A lysine on an exposed strand marks this site on Hfq, an RNA-binding protein from a Bacillota bacterium. Beside it lie a small hydrophobic patch and a loop bearing both acidic and basic side chains. The binder is an antibody Fv. Every structure here is computed, and each mutation's effect is inferred from a prediction of the interface, with nothing measured.

The target sequence is: MNKLTQNLQDRFLDLLRSQNIAVTVYLLNGYQIKGVITGFDSFTIVVSDGTREDLIYKHAISTITPSRFVNFIPTKEKGENAESG

The starting antibody is: VH: QVQLQQSGPGLVKPSQTLSLTCGISGDSIKKDFVLWNWLRQSPSRGLEWLGRTLYFGIWTNDYAVSMKSRITINPDTSRNQFSLQLNSVTPEDTAVYYCARATVDLSLNLAIKMDVWGRGTLVTVSS VL: QSVLTQPPSASGTPGQRVTISCSGSSSNIGRRTVNWYQQVPGKPPKLLIYYNDKRASGVSDRFSGSKSGTSASLAISGLQSEDEADYYCEALDNSLFATVFGGGTKLTVL

Backbone model:
């Protein structure tokens, strides 16, 4: 069920996709696939090396490691009124 | 700076195997978002892409459809080079052969360009 | 026959503007970006334009590229004698899973 706020997985994947951040996808079978996430849905991600795209089922994935730090957890929700200047 | 050093024989007899090597200095053959290409050029066919090898977690080779039955491109990580083998050559395979590096630009929607080229090797197929 | 179509020759006089066309299809130029290479006789091709309209490092702003639909164009303004060379367009092709080139255009400076 998709709510107004994205879950952590969707937020993480969307930041990687929208910013074209290189990732390493570690599969449960021990293989590694490197590329950029160009799309995803509830069950799959698409990873590209620029020449082709691989569709990867999420249940086959152990870890997705970005090539650089990605802050996908917001510090505060909308409506936070604590101000410090 | 990146340089490509081509080597191999300039004369090959018909039905034999053409073999060329491209050495890489100033870059690594296993570098992410880099593709290693072979091309050739002749008056009759112009500039023709033959194939590539690349490493994106696994080694992948792509070959031109017209060449698939005869071509092999092999990376050699220990020597930082990649090779071309073309089997069963005929005089129509006479050409200047080039190796070239292509890079993938993540800031430009994964656009690919061939930005470094070897000097070329003339290979003549003749008895 | 090359997958991308270019005129075999073009000419101009010093100071003029010359354009070189490159025609492809929806499987290449229509969906992929176009690169252009300059080749002086006896030398390998040299990257000139990439991503349709970006100049490679060290390339004069007299060179410009554009793309519309399944066609691309290279323009050279302020034509100079050293621009006399062969020019090739290039793109990826999704149907062939290949890199494809035009047949080349020999530019003569009169």
């Amino acid at each position: 069920m998709n709510k107004l706020t994205q879950n952590l997985q969707d937020r993480f994947l969307d930041l990687l996709r929208s910013q074209n951040i290189a990732v390493t996808v570690y599969l449960l079978n021990g293989y590694q696939i490197k590329g950029v996430i160009t799309g995803f849905d509830s069950f799959t991600i698409v990873v590209s090396d620029g020449t082709r795209e691989d569709l990867i089922y999420k249940h086959a994935i152990s870890t997705i490691t970005p090539s650089r730090f990605v802050n996908f957890i917001p510090t505060k929700e909308k409506g936070e009124n604590a101000e410090s200047g | 700076q990146v340089q490509l050093q081509q080597s191999g024989p300039g004369l090959v007899k018909p039905s034999q195997t053409l073999s060329l090597t491209c050495g890489i200095s100033g870059d690594s053959i296993k570098k992410d978002f880099v593709l290693w290409n072979w091309l050739r050029q002749s008056p009759s066919r112009g500039l023709e892409w033959l194939g590539r090898t690349l490493y994106f977690g696994i080694w992948t080779n792509d070959y031109a459809v017209s060449m698939k039955s005869r071509i092999t491109i092999n990376p050699d990580t220990s020597r930082n080079q990649f090779s071309l083998q073309l089997n069963s050559v005929t005089p129509e395979d006479t050409a200047v052969y080039y190796c070239a590096r292509a890079t993938v630009d993540l800031s430009l929607n994964l656009a690919i360009k061939m930005d470094v080229w070897g000097r070329g090797t003339l290979v003549t197929v003749s008895s | 026959q090359s997958v991308l179509t270019q005129p075999p020759s073009a000419s101009g006089t010093p100071g003029q503007r010359v354009t070189i066309s490159c025609s492809g299809s929806s499987s290449n130029i229509g969906r992929r970006t176009v690169n252009w290479y300059q080749q002086v006789p006896g030398k390998p091709p040299k990257l000139l334009i990439y991503y349709n309209d970006k100049r490679a490092s060290g390339v004069s702003d007299r060179f410009s590229g554009s793309k519309s639909g399944t066609s691309a164009s290279l323009a050279i303004s302020g034509l100079q004698s050293e621009d006399e060379a062969d020019y090739y367009c290039e793109a990826l092709d999704n149907s062939l899973f290949a890199t494809v080139f035009g047949g080349g255009t020999k530019l003569t400076v009169l």

Heavy and light chain residues carry the prefixes H: and L:, target residues have none, and numbering runs sequentially along each chain. Initially, H:D32 pairs with the lysine, K34, and framework residue H:D62 pairs with R52. H:F33, H:L106 and H:L110 cover the patch around V36. Each variant is compared with the incumbent, the best design so far.

What does H:R52P/H:F56I/H:V104G do, changing CDR-H2 and CDR-H3 together? Predicted affinity falls sharply. H:F56 rested against K34 and D49, while H:R52 and H:V104 only grazed T51 and D49, respectively. The variant cannot be placed reliably, and no single mutation can be blamed.

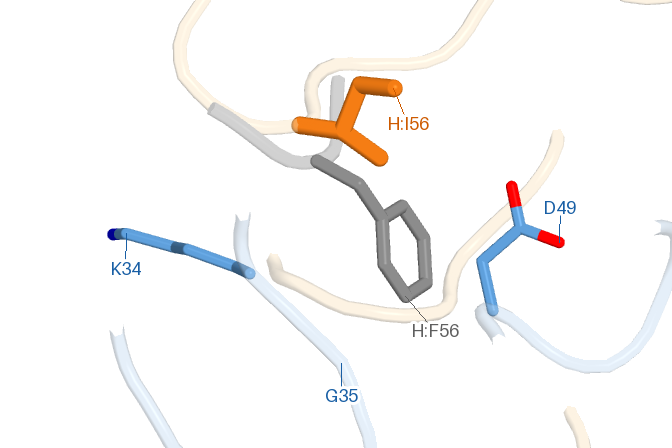
H:F56I overlaid on the earlier pose near K34, G35 and D49, with the old side chain gray, the new one orange and target residues blue. Dashes in these pictures mark polar contacts in a single prediction; the text goes by what most predictions agree on, which may be fewer bonds.

How does H:G57V, in CDR-H2, fare? It ranks lower. The glycine lay at the margin of Q32 and K34, and with valine the binding pose becomes uncertain. Glycine allows backbone angles that branched residues resist, which this loop may need.

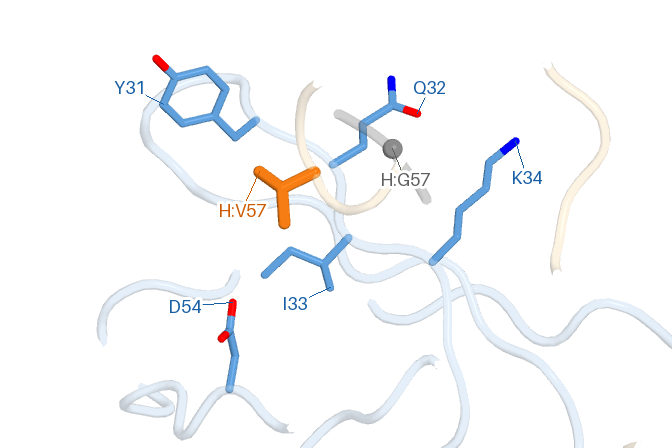
H:G57V beside Y31, Q32, I33, K34 and D54.

What about H:R52P alone? The predicted effect is strongly negative. The arginine made only glancing contact with T51, yet without it no dependable pose emerges. Proline restricts the backbone and lacks an amide hydrogen, so it may distort the base of CDR-H2.

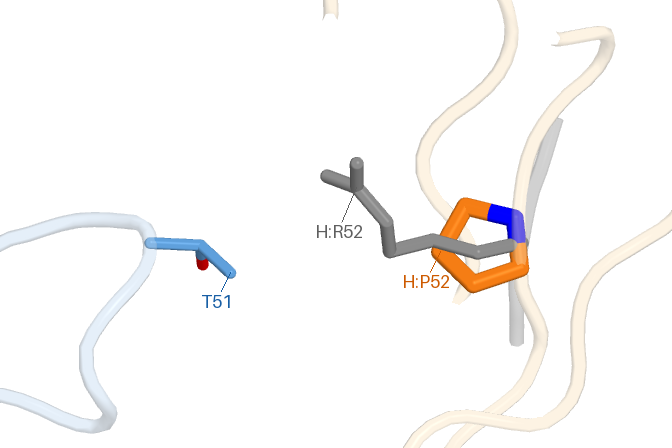
H:R52P near T51, overlaid on the earlier pose.

Where does H:F56H/H:L110M/L:R32I lead? Computed binding goes far down. These mutations alter the ring against K34 and D49, the leucine against V36, S48 and G50, and the CDR-L1 arginine that hydrogen-bonds to the G50 backbone. Isoleucine cannot supply that bond, but with the pose unresolved, the cause remains open.

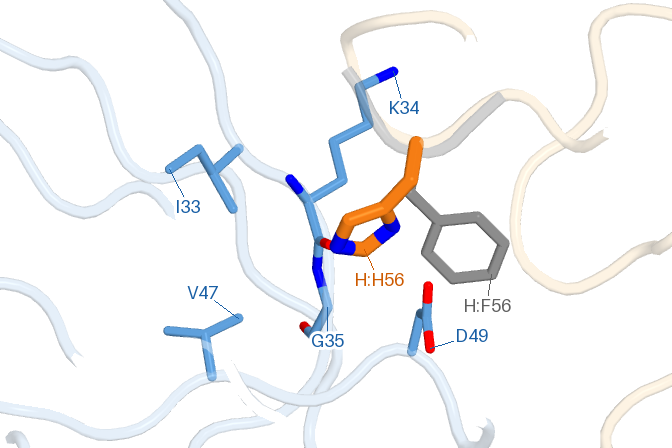
H:F56H overlaid on the earlier pose among I33, K34, G35, V47 and D49.

What happens with H:L110F, in CDR-H3? It is predicted to be very harmful. Leucine nestled against V36, S48 and G50, whereas phenylalanine yields no trustworthy complex. Both are hydrophobic, so shape probably matters here: a broad, rigid ring may not fit.

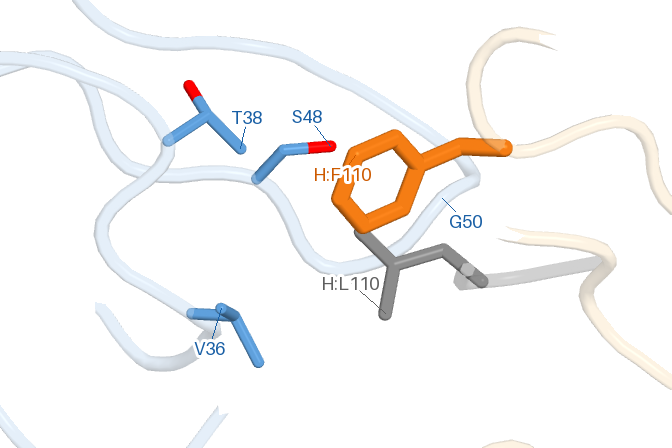
H:L110F with V36, T38, S48 and G50.

And H:F33N, in CDR-H1? Predicted affinity drops steeply. The ring covered A22, G35 and V36, and the asparagine variant has no well-defined placement. A small polar amide is presumably a poor cover for this nonpolar surface.

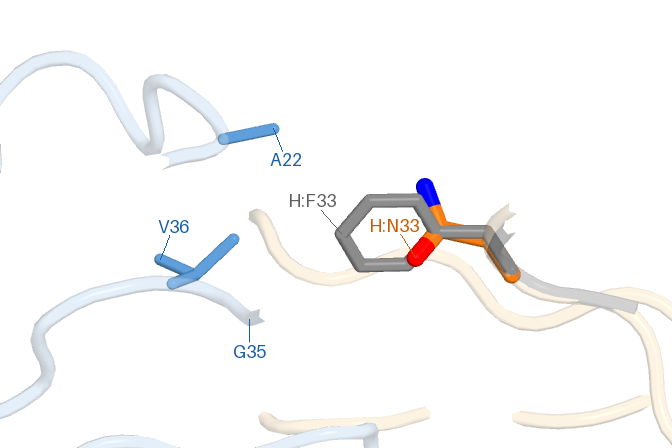
H:F33N overlaid on the earlier pose by A22, G35 and V36.

What does H:F56R bring to CDR-H2? Computed binding goes up greatly, and this variant becomes the incumbent. Where phenylalanine simply leaned on K34 and D49, arginine forms salt bridges with D49 and D54, and its backbone hydrogen-bonds to that of K34. H:D32 and H:Y55 also settle against K34. Reaching the acidic pair apparently outweighs the cost of lying against the positively charged R52.

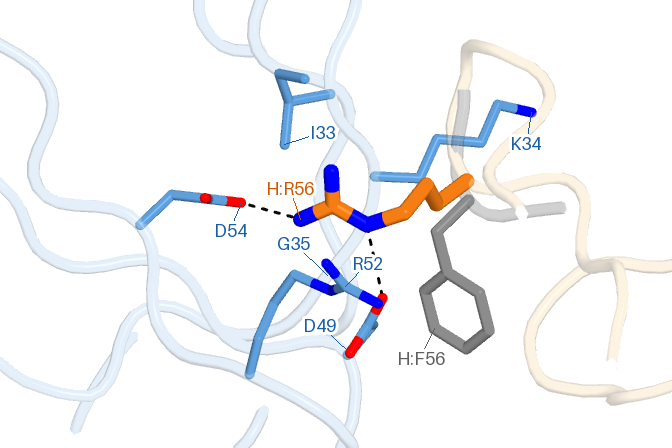
H:F56R among I33, K34, G35, D49, R52 and D54.

With that arginine carried forward, how does H:D32E/H:L106N/L:R32K compare? It ranks far lower. Glutamate preserves the salt bridge to K34. H:N106 gains a hydrogen bond to the N20 backbone and stays on V36, but loses leucine's contact with A22. L:K32 merely brushes G50, where arginine bonded to the G50 and T51 backbones. Either loss could matter, and keeping a charge evidently need not keep its hydrogen bonds.

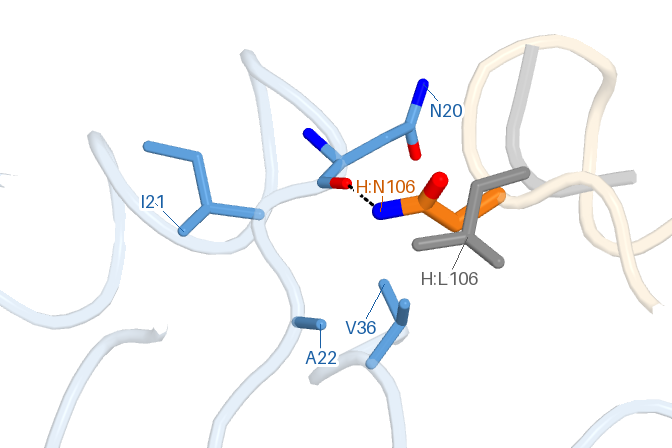
H:L106N near N20, I21, A22 and V36.

What follows from H:Y55M/H:L106P/L:L92Y? Predicted affinity falls. Methionine gives up tyrosine's contact with K34, and proline keeps V36 but not A22. In CDR-L3, L:Y92 reaches T51 and bonds to its backbone, while L:F97 meets R52. Those gains seem insufficient, since H:R56 also loses its backbone bond to K34 and H:I112 leaves G50.

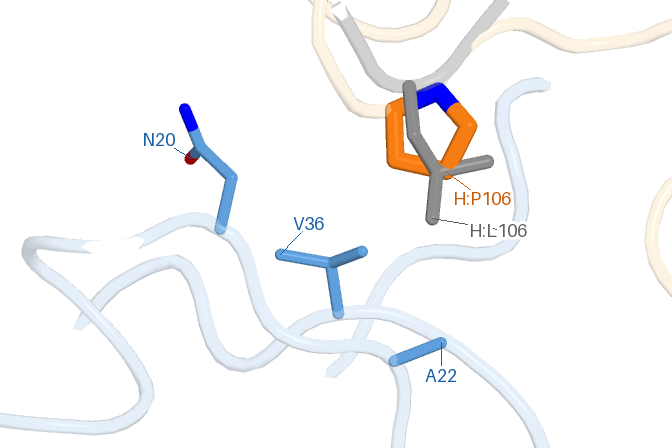
H:L106P near N20, A22 and V36.

What does H:Y55R do by itself? It is predicted to be harmless, with no clear gain, so the incumbent stays. The tyrosine lying against K34 gives way to a like charge near that lysine. This looks unfavorable, and the contacts do not explain why it is tolerated.

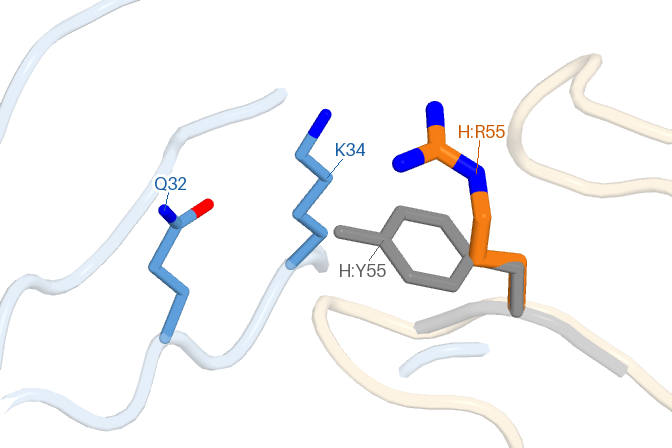
H:Y55R beside Q32 and K34.

How about H:D32T/H:L54F/H:I58F, spanning CDR-H1 and CDR-H2? Predicted affinity rises, and all three mutations join the incumbent. Threonine still touches K34, though the salt bridge is gone. H:F54 lies against D49 and T51, where leucine only skimmed D49, and H:R52 loses contact with T51. H:F58 remains peripheral to Q32 and I33. The broader coverage at H:54 is a plausible source of the gain, but is not isolated.

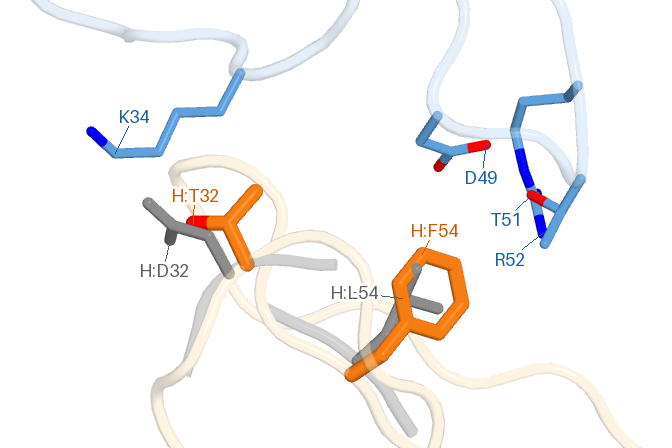
H:L54F and H:D32T with K34, D49, T51 and R52.

What comes of H:T60G/H:L106V/H:L110V? Computed binding goes down sharply, and the pose is no longer clear. H:T60 was only at the fringe of R52, but both leucines lay on the V36 patch. Shorter valines may fail to reach it, although the new glycine could also loosen CDR-H2.

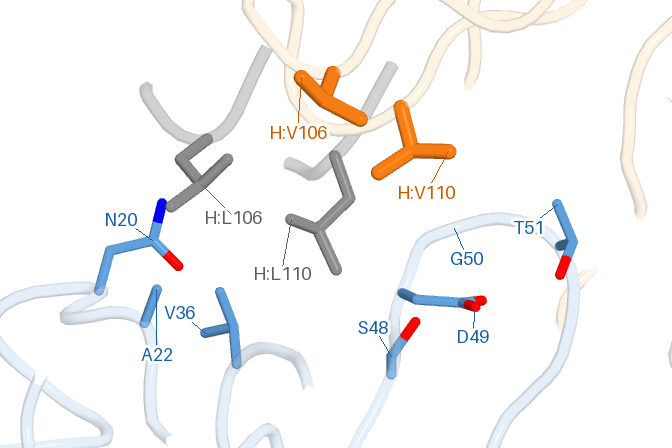
H:L110V and H:L106V around N20, A22, V36, S48, D49, G50 and T51.

Where does H:T32D/H:F54L/H:N109G land? It ranks far below the incumbent. Aspartate restores the K34 salt bridge, but H:L54 hardly reaches D49 and T51, and H:R56 sits less closely against D49. This fits a useful role for the ring at H:54. However, H:N109G could affect the shape of CDR-H3, even though neither residue there holds a lasting target contact.

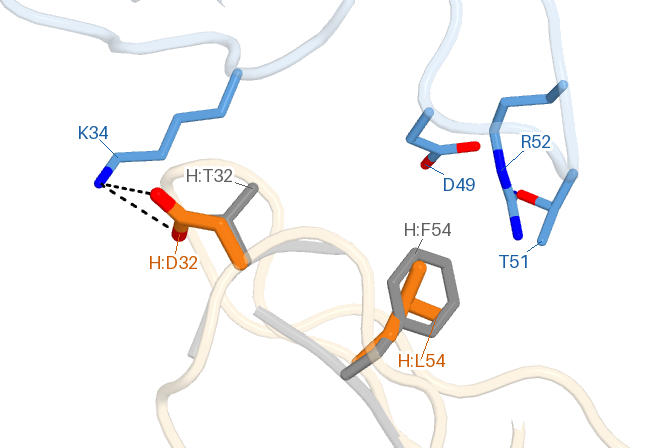
H:F54L and H:T32D with K34, D49, T51 and R52.

What difference does the hydroxyl of H:F33Y make? The predicted effect is negative. Tyrosine stays on A22 and G35 and adds a hydrogen bond to the G35 backbone, but loses V36. The new bond apparently does not repay the lost nonpolar contact and the cost of taking a hydroxyl out of water.

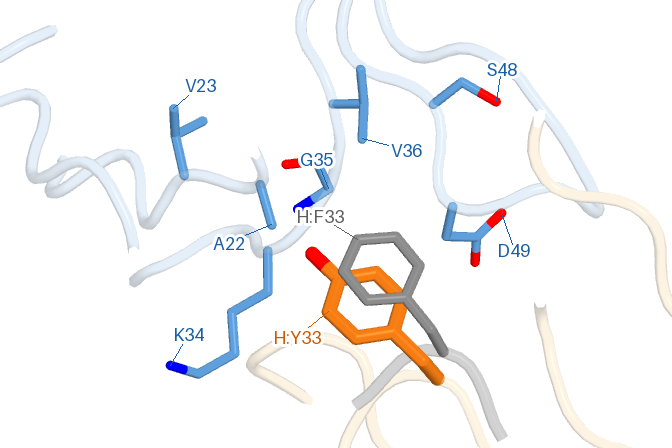
H:F33Y among A22, V23, K34, G35, V36, S48 and D49.

How does H:R56N/H:G57P/H:L110D turn out? Predicted affinity plunges, and no convincing pose remains. Asparagine cannot replace the salt bridges to D49 and D54, proline stiffens the backbone near Q32 and K34, and aspartate brings charge to the leucine's place by V36. Any of these might be enough.

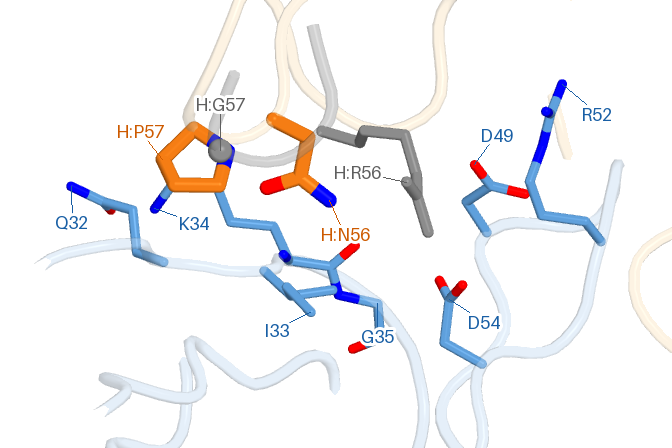
H:R56N and H:G57P overlaid on the earlier pose near Q32, I33, K34, G35, D49, R52 and D54.

And what of H:F58Y, in CDR-H2? Computed binding is essentially unchanged, and the incumbent stands. Either ring only skirts Q32 and I33, so the hydroxyl can probably stay in water. The same chemical change thus has different consequences at the rim and at H:33.

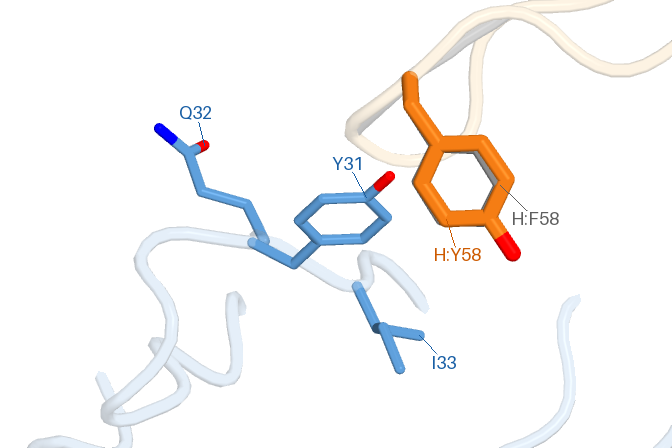
H:F58Y beside Y31, Q32 and I33.

What does L:L92Y do on its own? It is predicted to be harmful. Leucine brushed G50 and T51, but tyrosine makes no persistent contact, and the T51 bond seen in the earlier combination is absent. H:R52 regains T51, while H:R56 fits less closely against D49, H:L106 leaves A22 and L:R32 loses its bond to G50. The larger ring may shift how the antibody sits.

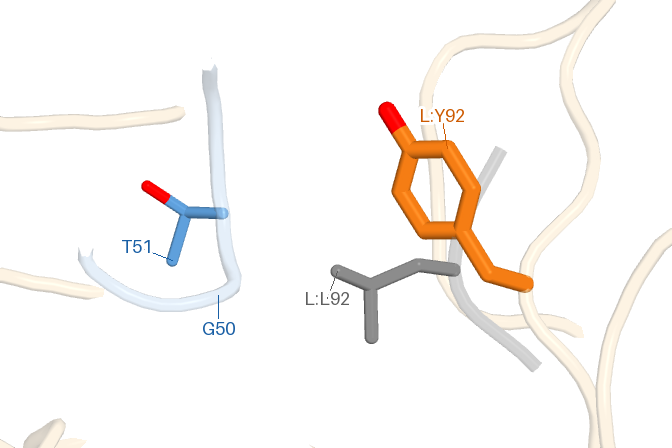
L:L92Y near G50 and T51.

What is the result of H:F54L/H:G57I/H:F58N? The variant ranks much lower. H:I57 gains contact with Y31 and I33, but H:L54 has only a slight hold on D49 and T51, and H:N58 drifts off the target. H:Y55 leaves K34, and H:R56 loses its backbone bond there. CDR-H2 seems to be displaced, though the responsible mutation is unknown.

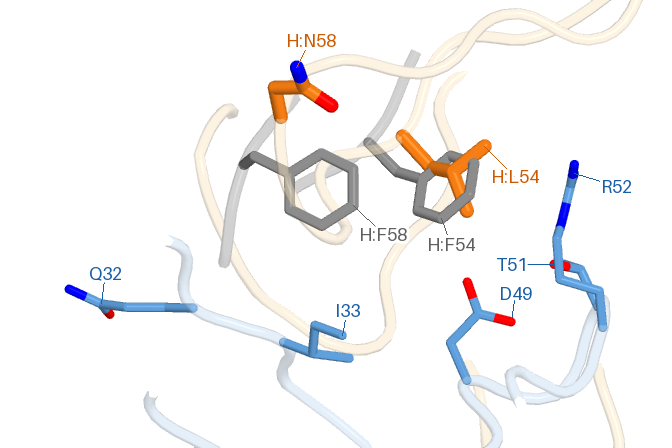
H:F54L and H:F58N with Q32, I33, D49, T51 and R52.

The best design overall is therefore H:D32T/H:L54F/H:F56R/H:I58F. Its modelled interface is confident, and its predicted affinity is far above that of the starting antibody.

Its sequence is: VH: QVQLQQSGPGLVKPSQTLSLTCGISGDSIKKTFVLWNWLRQSPSRGLEWLGRTFYRGFWTNDYAVSMKSRITINPDTSRNQFSLQLNSVTPEDTAVYYCARATVDLSLNLAIKMDVWGRGTLVTVSS VL: QSVLTQPPSASGTPGQRVTISCSGSSSNIGRRTVNWYQQVPGKPPKLLIYYNDKRASGVSDRFSGSKSGTSASLAISGLQSEDEADYYCEALDNSLFATVFGGGTKLTVL

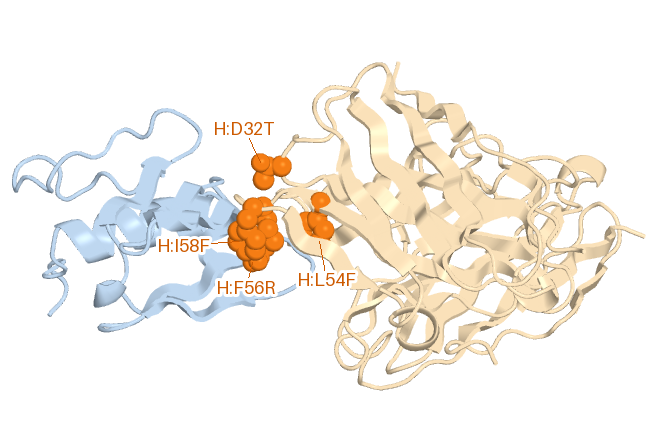
The whole final complex, with the target pale blue, the binder pale orange and side chains that differ from the start as orange spheres.

Against this target, the predictions most clearly favor arginine at H:56, bridging D49 and D54 while its backbone pairs with K34. The patch around V36 calls for well-fitted nonpolar side chains: phenylalanine at H:33, leucine at H:110 and, on evidence from combinations only, leucine at H:106. Combinations also suggest a ring at H:54 over D49 and T51, and arginine at L:32 to bond with the G50 and T51 backbones. The best design retains the salt bridge from H:D62 to R52, which was never varied, but does without one to K34.

There is some freedom at H:55, which accepts arginine, and H:58, which accepts tyrosine. The predictions argue against polar groups at H:33, phenylalanine at H:110, tyrosine at L:92, proline at H:52 and replacing the glycine at H:57. They give little reason to pursue a new hydrogen bond at the expense of an existing close fit.